# Tuning a nanobody against an Mth938-like protein

The target is an Mth938-like domain-containing protein from Alphaproteobacteria, and the binder is a 113-residue nanobody.

Target sequence: MSDDQLHLPGQYAIDSYGNGGFRFADMSHKGSLLILPAAMSNWPVKDGDELIETQFTKIIEQADSIDILVLGMGDKMYIPPKPIRQMCKQAGIVIEFMSTSNAVRTYNVLLDEQRRIAAALIAIE

Starting nanobody: DVQLQASGGGSVQAGGSLRLSCVASQNLGNNYGVGWYRQVPGSQRERVALIVWSIILYAGSVEGRFTISRDNAKNSIYLQMNNLKPEDSAVYYCRAQNGESYWGQGTQVTVSS

This is the structural model for those sequences.
Amino acid sequence: MSDDQLHLPGQYAIDSYGNGGFRFADMSHKGSLLILPAAMSNWPVKDGDELIETQFTKIIEQADSIDILVLGMGDKMYIPPKPIRQMCKQAGIVIEFMSTSNAVRTYNVLLDEQRRIAAALIAIE
Amino acid sequence: DVQLQASGGGSVQAGGSLRLSCVASQNLGNNYGVGWYRQVPGSQRERVALIVWSIILYAGSVEGRFTISRDNAKNSIYLQMNNLKPEDSAVYYCRAQNGESYWGQGTQVTVSS
Repeated sequence: MSDDQLHLPGQYAIDSYGNGGFRFADMSHKGSLLILPAAMSNWPVKDGDELIETQFTKIIEQADSIDILVLGMGDKMYIPPKPIRQMCKQAGIVIEFMSTSNAVRTYNVLLDEQRRIAAALIAIE
Repeated sequence: DVQLQASGGGSVQAGGSLRLSCVASQNLGNNYGVGWYRQVPGSQRERVALIVWSIILYAGSVEGRFTISRDNAKNSIYLQMNNLKPEDSAVYYCRAQNGESYWGQGTQVTVSS
């Protein structure tokens, strides 16, 4: 089943993660997850060590609505490449990168605090 | 601290063109995102065009008609506005940011029918 067409209006708390996916809003999504101010959708990114600028275009498009990007790097700690860190800084977005498990917890807390957030979460097993 | 000086606004008939310029007080290099915003009285300031690192973005209402560019050697940011419409009338502001955000003073663009 392809989740490439996932589009869920709004931002919902993430109930669980693992087995290559995430659960939220009484739904299951296989693959990485992109959470924008207006919608949650598939993020076609598999590894944190292969990040490139074009994978962040939708985030930059909404940068005036985003203060913080929570970036879940998977189960390994990689530092996002300089181009990614500079794109976010130049768009006025504070990037917070961490393991996906920590990113889920952080996203849920910031969502509950009604912060202006986006999240990009690499799926883990 | 970066100071920005915007110019090039004016009055033009619908279908005409204008080129806005924005000169920075110091070399911005590739470390600053740069953009143009516009505001009509009573409304929020709206982003028109943005350059961040290697990505260039436009508001849907201006795509295909406006072109943002930068010349780092001249510390300048430009907005070429073609096929202008009355709804493009606004005060236009340039912006530079790299964590902190700096704004130029506005330059008025008025497009008559």

Residues are numbered sequentially along each chain, without an antibody numbering scheme. Every structure and every effect on binding here comes from computation, not experiment.

The site is mostly helical. One stretch of the target, from Glu53 to Asp64, carries Ile60 among acidic side chains. Another, from Lys82 to Ala91, includes Met87 and Gln90 and leads into a loop at Gly92.

At the start, the nanobody's CDR1 makes backbone hydrogen bonds to target Gln90, CDR2 lies across both stretches, and CDR3 meets target Lys89 through Ala91. Nanobody Tyr37, Arg47 and Arg95 make polar contacts with target Glu61 and Asp64.

All mutations are in the nanobody. Each mutant is compared with the parent, meaning the best design so far.

## 1. Tyr32Gln

For this binder, Tyr32Gln is predicted to hinder binding. Tyr32 in CDR1 only grazes target Gln90, yet with glutamine there the nanobody cannot be placed reliably. The ring may support the loop's shape, since so light a contact explains little.

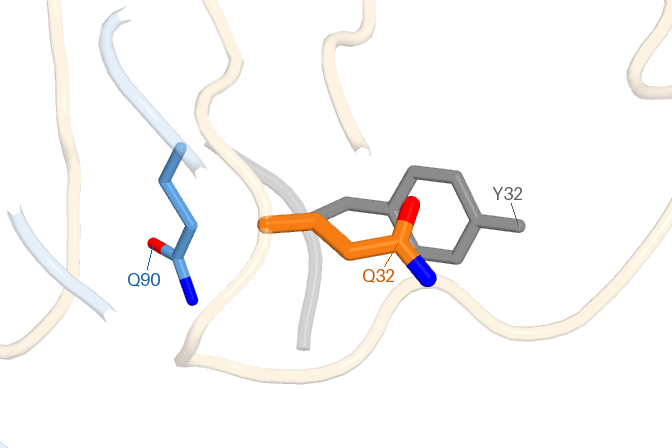
Tyr32Gln, overlaid on the parent's pose near target Gln90, with the old side chain gray, the new one orange and target residues blue. Each close-up shows one of several predicted models, with close polar atoms joined by dashes; a bond that most other predictions lack is treated as absent in the text.

## 2. Asn31Asp and Ile55Leu

Together, Asn31Asp and Ile55Leu are a large predicted improvement. Position 31 in CDR1 keeps its backbone hydrogen bond to target Gln90. In CDR2, Ile55 lay against the charged target Glu53, whereas Leu55 reaches Ile60 and Met87, more natural partners for a hydrocarbon side chain.

Nanobody Ser54 gains a hydrogen bond to Glu53, and Tyr37 settles against Asp64, while Trp53 loses its packing on Glu53 and Asn98 leaves Lys89. This comparison cannot divide the credit, and both mutations go into the new parent.

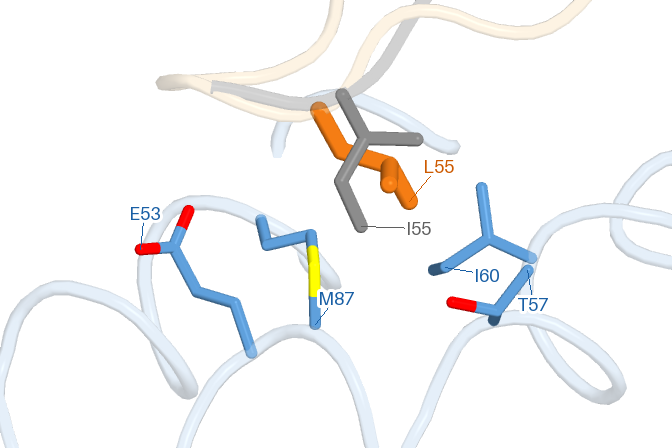
Ile55Leu with target Glu53, Thr57, Ile60 and Met87.

## 3. Gly33Thr and Gln97Val

Once Gly33Thr and Gln97Val are made, the modelled interaction is severely undermined. In the parent, the Gly33 backbone hydrogen-bonds to target Gln90, while Gln97 in CDR3 rests on Gln90 and bonds to the Gly92 backbone. The mutant has no dependable pose. Threonine may crowd CDR1, and valine has no side-chain amide, so either could be responsible.

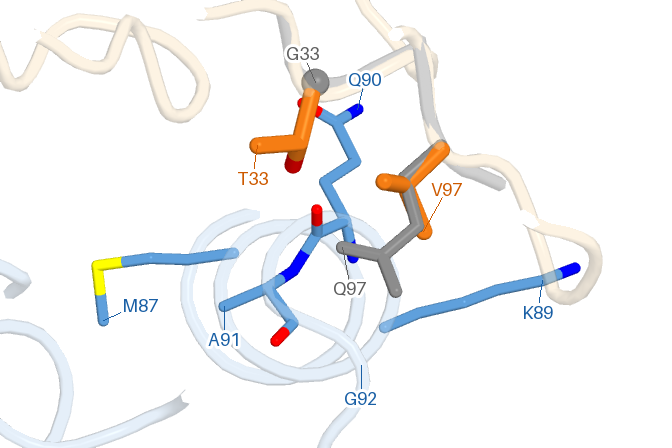
Gln97Val and Gly33Thr, overlaid on the parent's pose by target Met87 and Lys89 through Gly92.

## 4. Gln97Lys

Gln97Lys is expected to hinder binding. Lysine lies against target Ala91 and Gly92 but gives up glutamine's packing on Gln90 and its hydrogen bond to Gly92. Nanobody Tyr37 also stops packing on Asp64. A neutral amide seems to suit this helix end better than a long, charged chain.

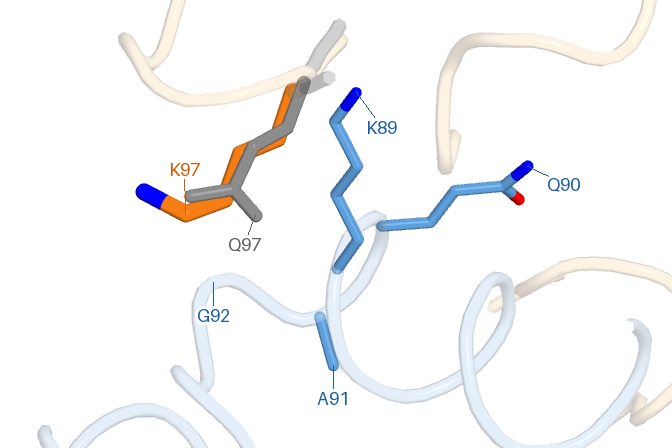
Gln97Lys with target Lys89, Gln90, Ala91 and Gly92.

## 5. Asp31Asn

Asp31Asn, which restores the starting residue, is a predicted setback. The backbone bond to target Gln90 survives, and nanobody Gly99 gains one to Lys89, but Tyr37 loses its packing on Asp64. This reversal shows that Asp31 contributes in its own right, although its direct contact does not reveal why.

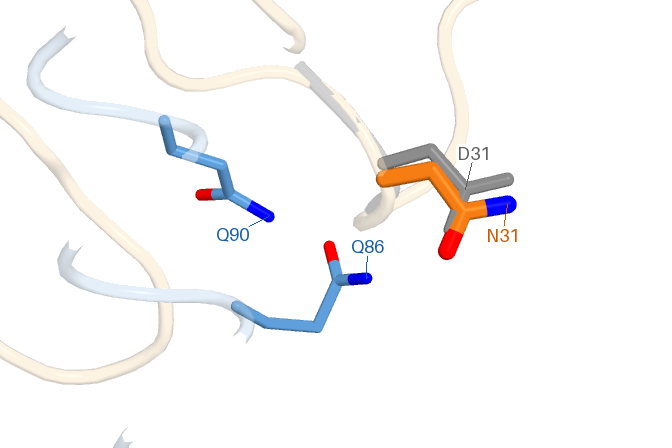
Asp31Asn with target Gln86 and Gln90.

## 6. Val52Thr and Leu57Ile

With Val52Thr and Leu57Ile in CDR2, the computed interaction weakens. Thr52 touches target Met87, Gln90 and Ala91 just as valine did, but brings a hydroxyl into a largely nonpolar spot. Ile57 keeps leucine's contact with target Glu61 and loses Ile60. Either change could account for the cost.

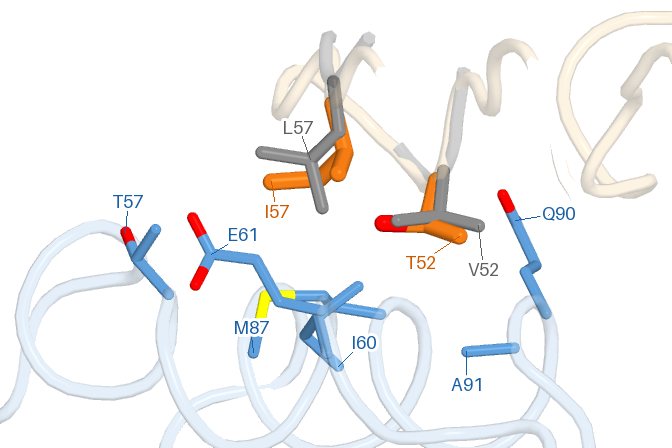
Val52Thr and Leu57Ile with target Thr57, Ile60, Glu61, Met87, Gln90 and Ala91.

## 7. Gly33Glu

For this binder, Gly33Glu is predicted to hinder binding badly. Glycine's backbone bonds to target Gln90, but with glutamate no trustworthy pose emerges. There may be no room for a side chain, or CDR1 may need a backbone shape that favors glycine.

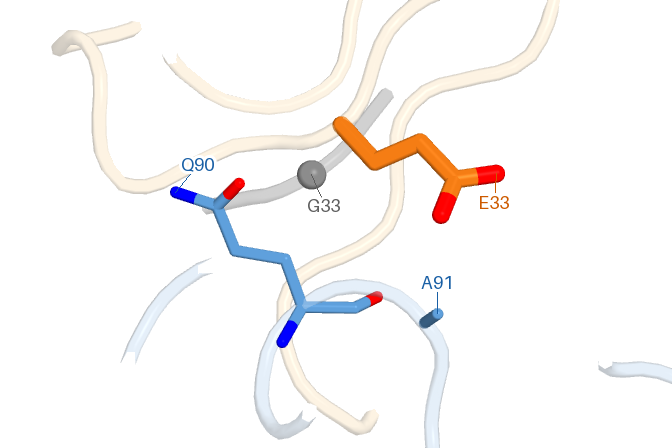
Gly33Glu with target Gln90 and Ala91.

## 8. Trp53Pro

Trp53Pro comes out as a predicted setback. The CDR2 tryptophan covers target Pro83, Gln86 and Met87, and its backbone hydrogen-bonds to Gln90. Proline touches Gln86, Met87 and Gln90 but misses Pro83, and the hydrogen bond disappears, consistent with proline's lack of a backbone NH. New packing by nanobody Ser54 on Glu53 and Leu55 on Thr57 does not compensate.

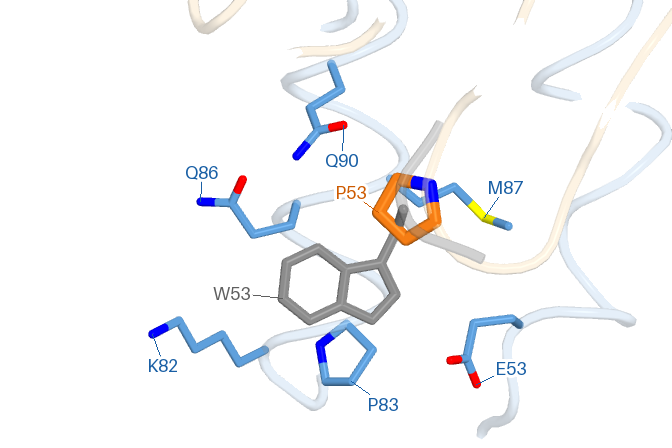
Trp53Pro with target Glu53, Lys82, Pro83, Gln86, Met87 and Gln90.

## 9. Trp53Leu

Once Trp53Leu is made, the modelled interaction is undermined. Leucine retains tryptophan's partners and backbone bond, and also touches target Glu53 and Gln90. Nanobody Asn98 and Gly99 pick up Lys89, while Val52 loses Ala91.

Touching more residues need not mean fitting better. Both substitutions at position 53 suggest that a broad, flat ring covers this helix face best.

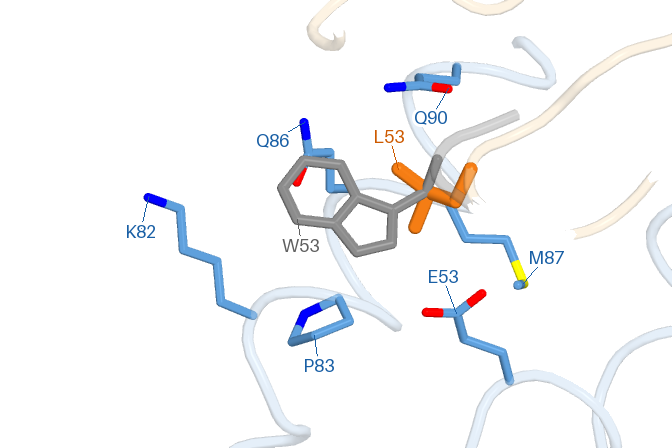
Trp53Leu with target Glu53, Lys82, Pro83, Gln86, Met87 and Gln90.

## 10. Leu50Ile

Leu50Ile is predicted to be binding-neutral. Both isomers only brush target Ile60 from CDR2, which probably explains why the swap matters so little here. Nanobody Arg47 adds packing on Glu61, but the parent keeps Leu50.

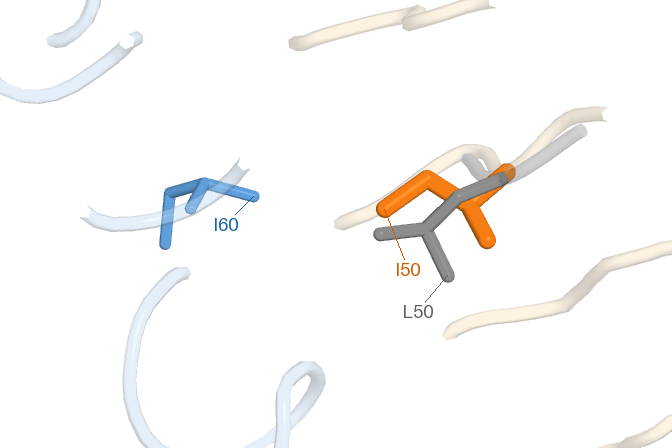
Leu50Ile with target Ile60.

## 11. Leu57Val

Leu57Val is a predicted improvement. Valine holds on to both target Ile60 and Glu61, whereas the earlier isoleucine kept only Glu61. Nanobody Leu55 also gains contact with target Thr54, so the shorter side chain may let CDR2 sit more snugly. Val57 joins the parent.

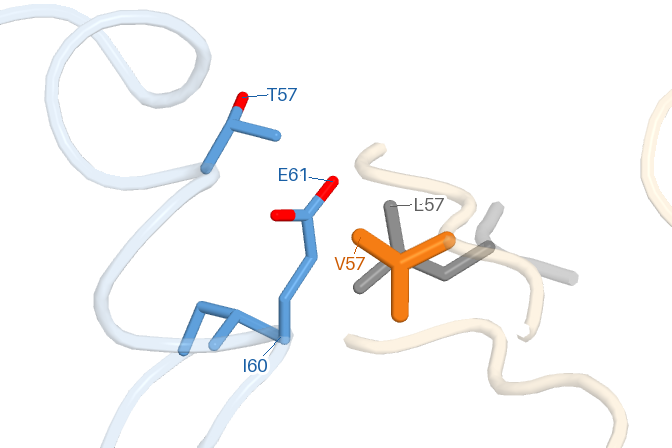
Leu57Val with target Thr57, Ile60 and Glu61.

## 12. Ser54Lys

With Ser54Lys, the computed interaction is sharply weakened. Ser54 in CDR2 hydrogen-bonds to target Glu53 through both backbone and side chain. Lysine might seem a good match for glutamate, but it finds no lasting contact.

Nanobody Leu55 also loses Thr54, and target Asp64 loses both Tyr37's packing and a salt bridge with Arg47. A short hydroxyl side chain apparently helps seat the wider interface.

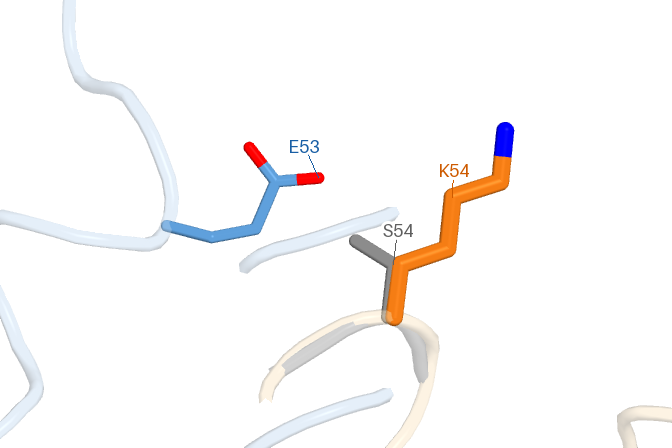
Ser54Lys with target Glu53.

## 13. Tyr32Trp and Ser54Thr

For this binder, pairing Tyr32Trp with Ser54Thr is expected to hinder binding. Trp32 skims target Gln90 as tyrosine did, and Thr54 keeps both hydrogen bonds to Glu53. The contacts do not explain the loss, and it cannot be assigned to either mutation.

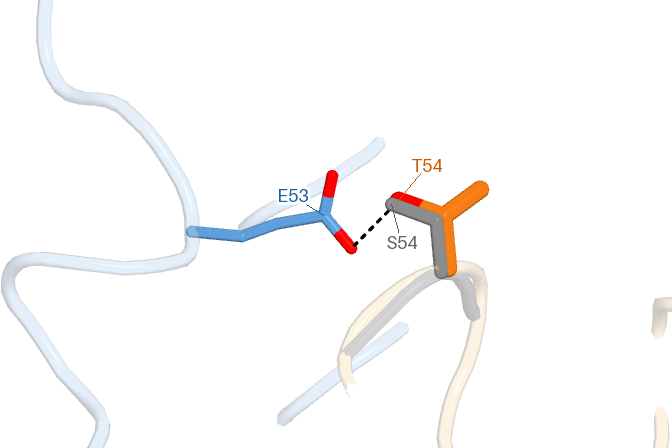
Ser54Thr with target Glu53.

## 14. Asn30His

Asn30His amounts to a neutral change in the prediction. Both residues bond to target Gln90 through the CDR1 backbone, so the side chain probably has little to do. The parent keeps Asn30.

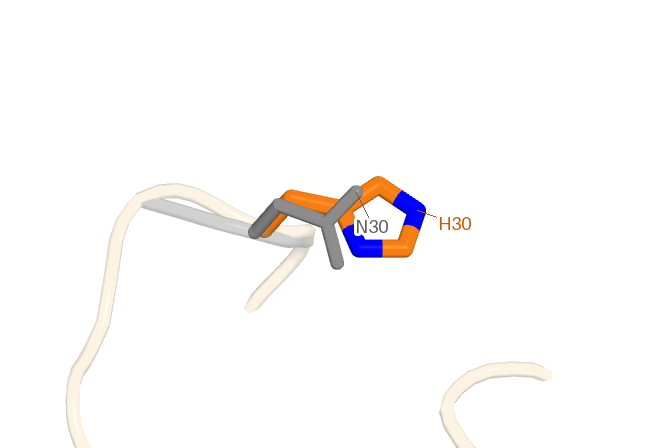
Asn30His, with no target residue near enough to be drawn.

## 15. Val52Ala

Once Val52Ala is made, the modelled interaction is strengthened. Valine touched target Ile60, Met87, Gln90 and Ala91, while alanine keeps only Met87 and Gln90. Nanobody Leu50 now packs against Ala91, suggesting that a single methyl fills enough space while letting its neighbor approach. Ala52 is carried forward.

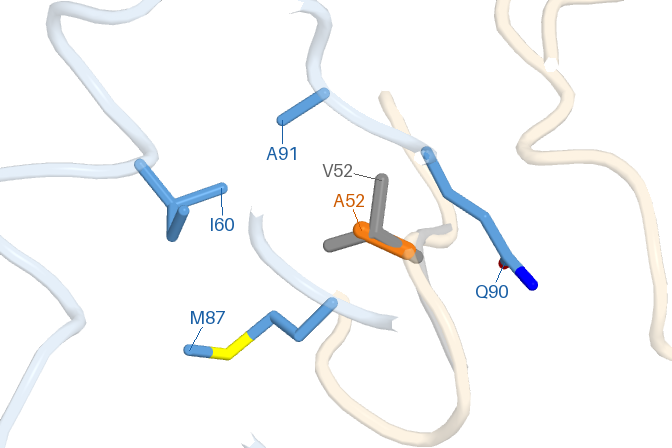
Val52Ala with target Ile60, Met87, Gln90 and Ala91.

## 16. Leu50Ile and Ala52Gly

Combined, Leu50Ile and Ala52Gly are predicted to hinder binding severely. The parent has Leu50 against target Ala91 and Ala52 against Met87 and Gln90, but the mutant has no reliable placement. Glycine may leave a gap or loosen CDR2. Isoleucine's earlier neutrality does not clear it, because position 50 now has a different contact.

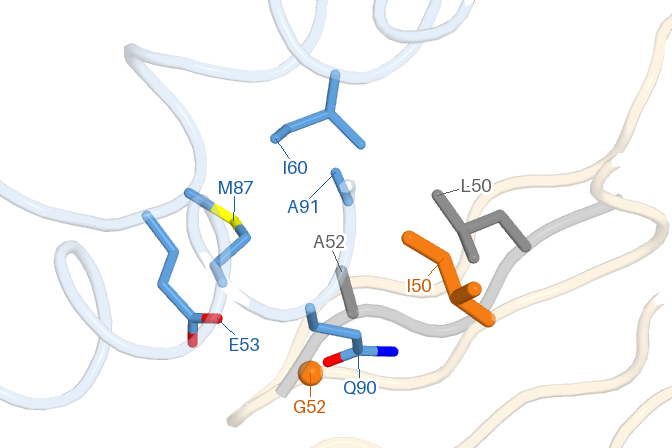
Ala52Gly and Leu50Ile with target Glu53, Ile60, Met87, Gln90 and Ala91.

## 17. Leu50Ile and Ala52Ile

Leu50Ile with Ala52Ile is a large predicted setback. Ile52 adds target Ile60 and Ala91 to alanine's contacts, while Ile50 leaves Ala91 and only brushes Ile60. Nanobody Tyr37 loses its hold on Asp64, and Ser54 loses its backbone bond to Glu53. Extra bulk at 52 may wedge the surfaces apart, though the two mutations are not separated.

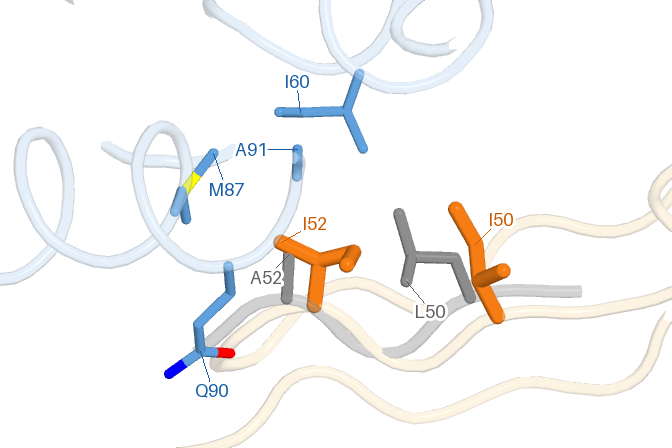
Ala52Ile and Leu50Ile with target Ile60, Met87, Gln90 and Ala91.

## 18. Ala52Gly and Asn98Asp

After Ala52Gly and Asn98Asp, the computed interaction is badly undermined. Asn98 in CDR3 rests on target Lys89, so aspartate could in principle pair with it, but no convincing pose forms. Both Gly52 mutants share this result, which casts suspicion on removing the methyl that meets Met87 and Gln90, without isolating it.

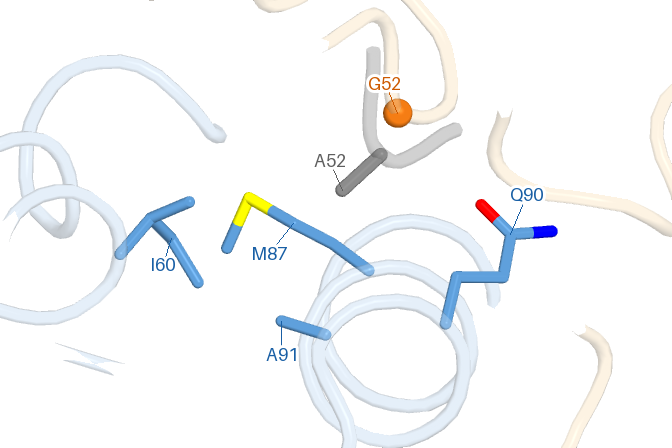
Ala52Gly with target Ile60, Met87, Gln90 and Ala91.

## 19. Gly33Asp

For this binder, Gly33Asp is expected to hinder binding greatly. Where glycine made a backbone bond to target Gln90, aspartate leaves the pose unresolved. Shortening the acid from glutamate does not help, which fits a position that needs glycine's small size or flexibility.

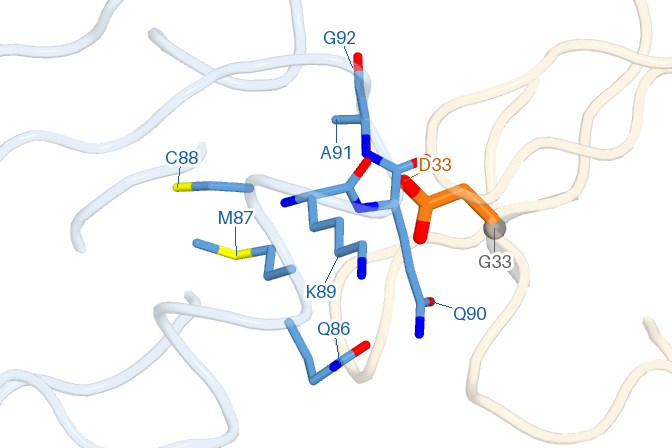
Gly33Asp, overlaid on the parent's pose by target Gln86 through Gly92.

## What this target wants

The best design is mutant 15, carrying Asn31Asp, Val52Ala, Ile55Leu and Leu57Val. It is predicted to bind far better than the starting nanobody, and its interface is modelled with confidence.

Final nanobody: DVQLQASGGGSVQAGGSLRLSCVASQNLGNDYGVGWYRQVPGSQRERVALIAWSLIVYAGSVEGRFTISRDNAKNSIYLQMNNLKPEDSAVYYCRAQNGESYWGQGTQVTVSS

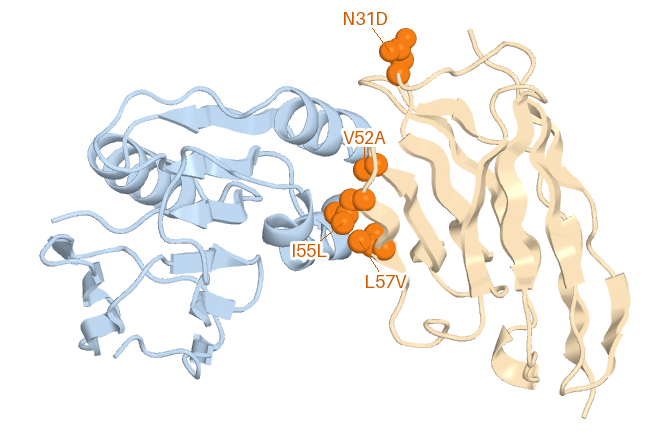
The final complex, with the target pale blue, the nanobody pale orange and side chains changed from the start as orange spheres.

Around target Gln90, the predictions favor backbone hydrogen bonds from nanobody positions 30, 33 and 53. They prefer glycine at 33, tyrosine at 32, aspartate over asparagine at 31, and glutamine over lysine at 97. Position 30 accepts asparagine or histidine.

On the nonpolar surface, they favor carefully sized side chains in CDR2: broad Trp53 over target Pro83 and Met87, small Ala52 against Met87, Leu50 on Ala91, Leu55 reaching Ile60 and Met87, and compact Val57 on Ile60 and Glu61.

Along the acidic stretch, the favored design bonds nanobody Ser54 to target Glu53, Arg47 to the Ile60 and Glu61 backbone, and Tyr37 and Arg95 to Asp64. Of these nanobody residues, only Ser54 was varied.

The predictions argue against a side chain at 33, lysine at 54, and leucine or proline at 53. Glycine and isoleucine at 52 also look risky, though each was tried only alongside another mutation.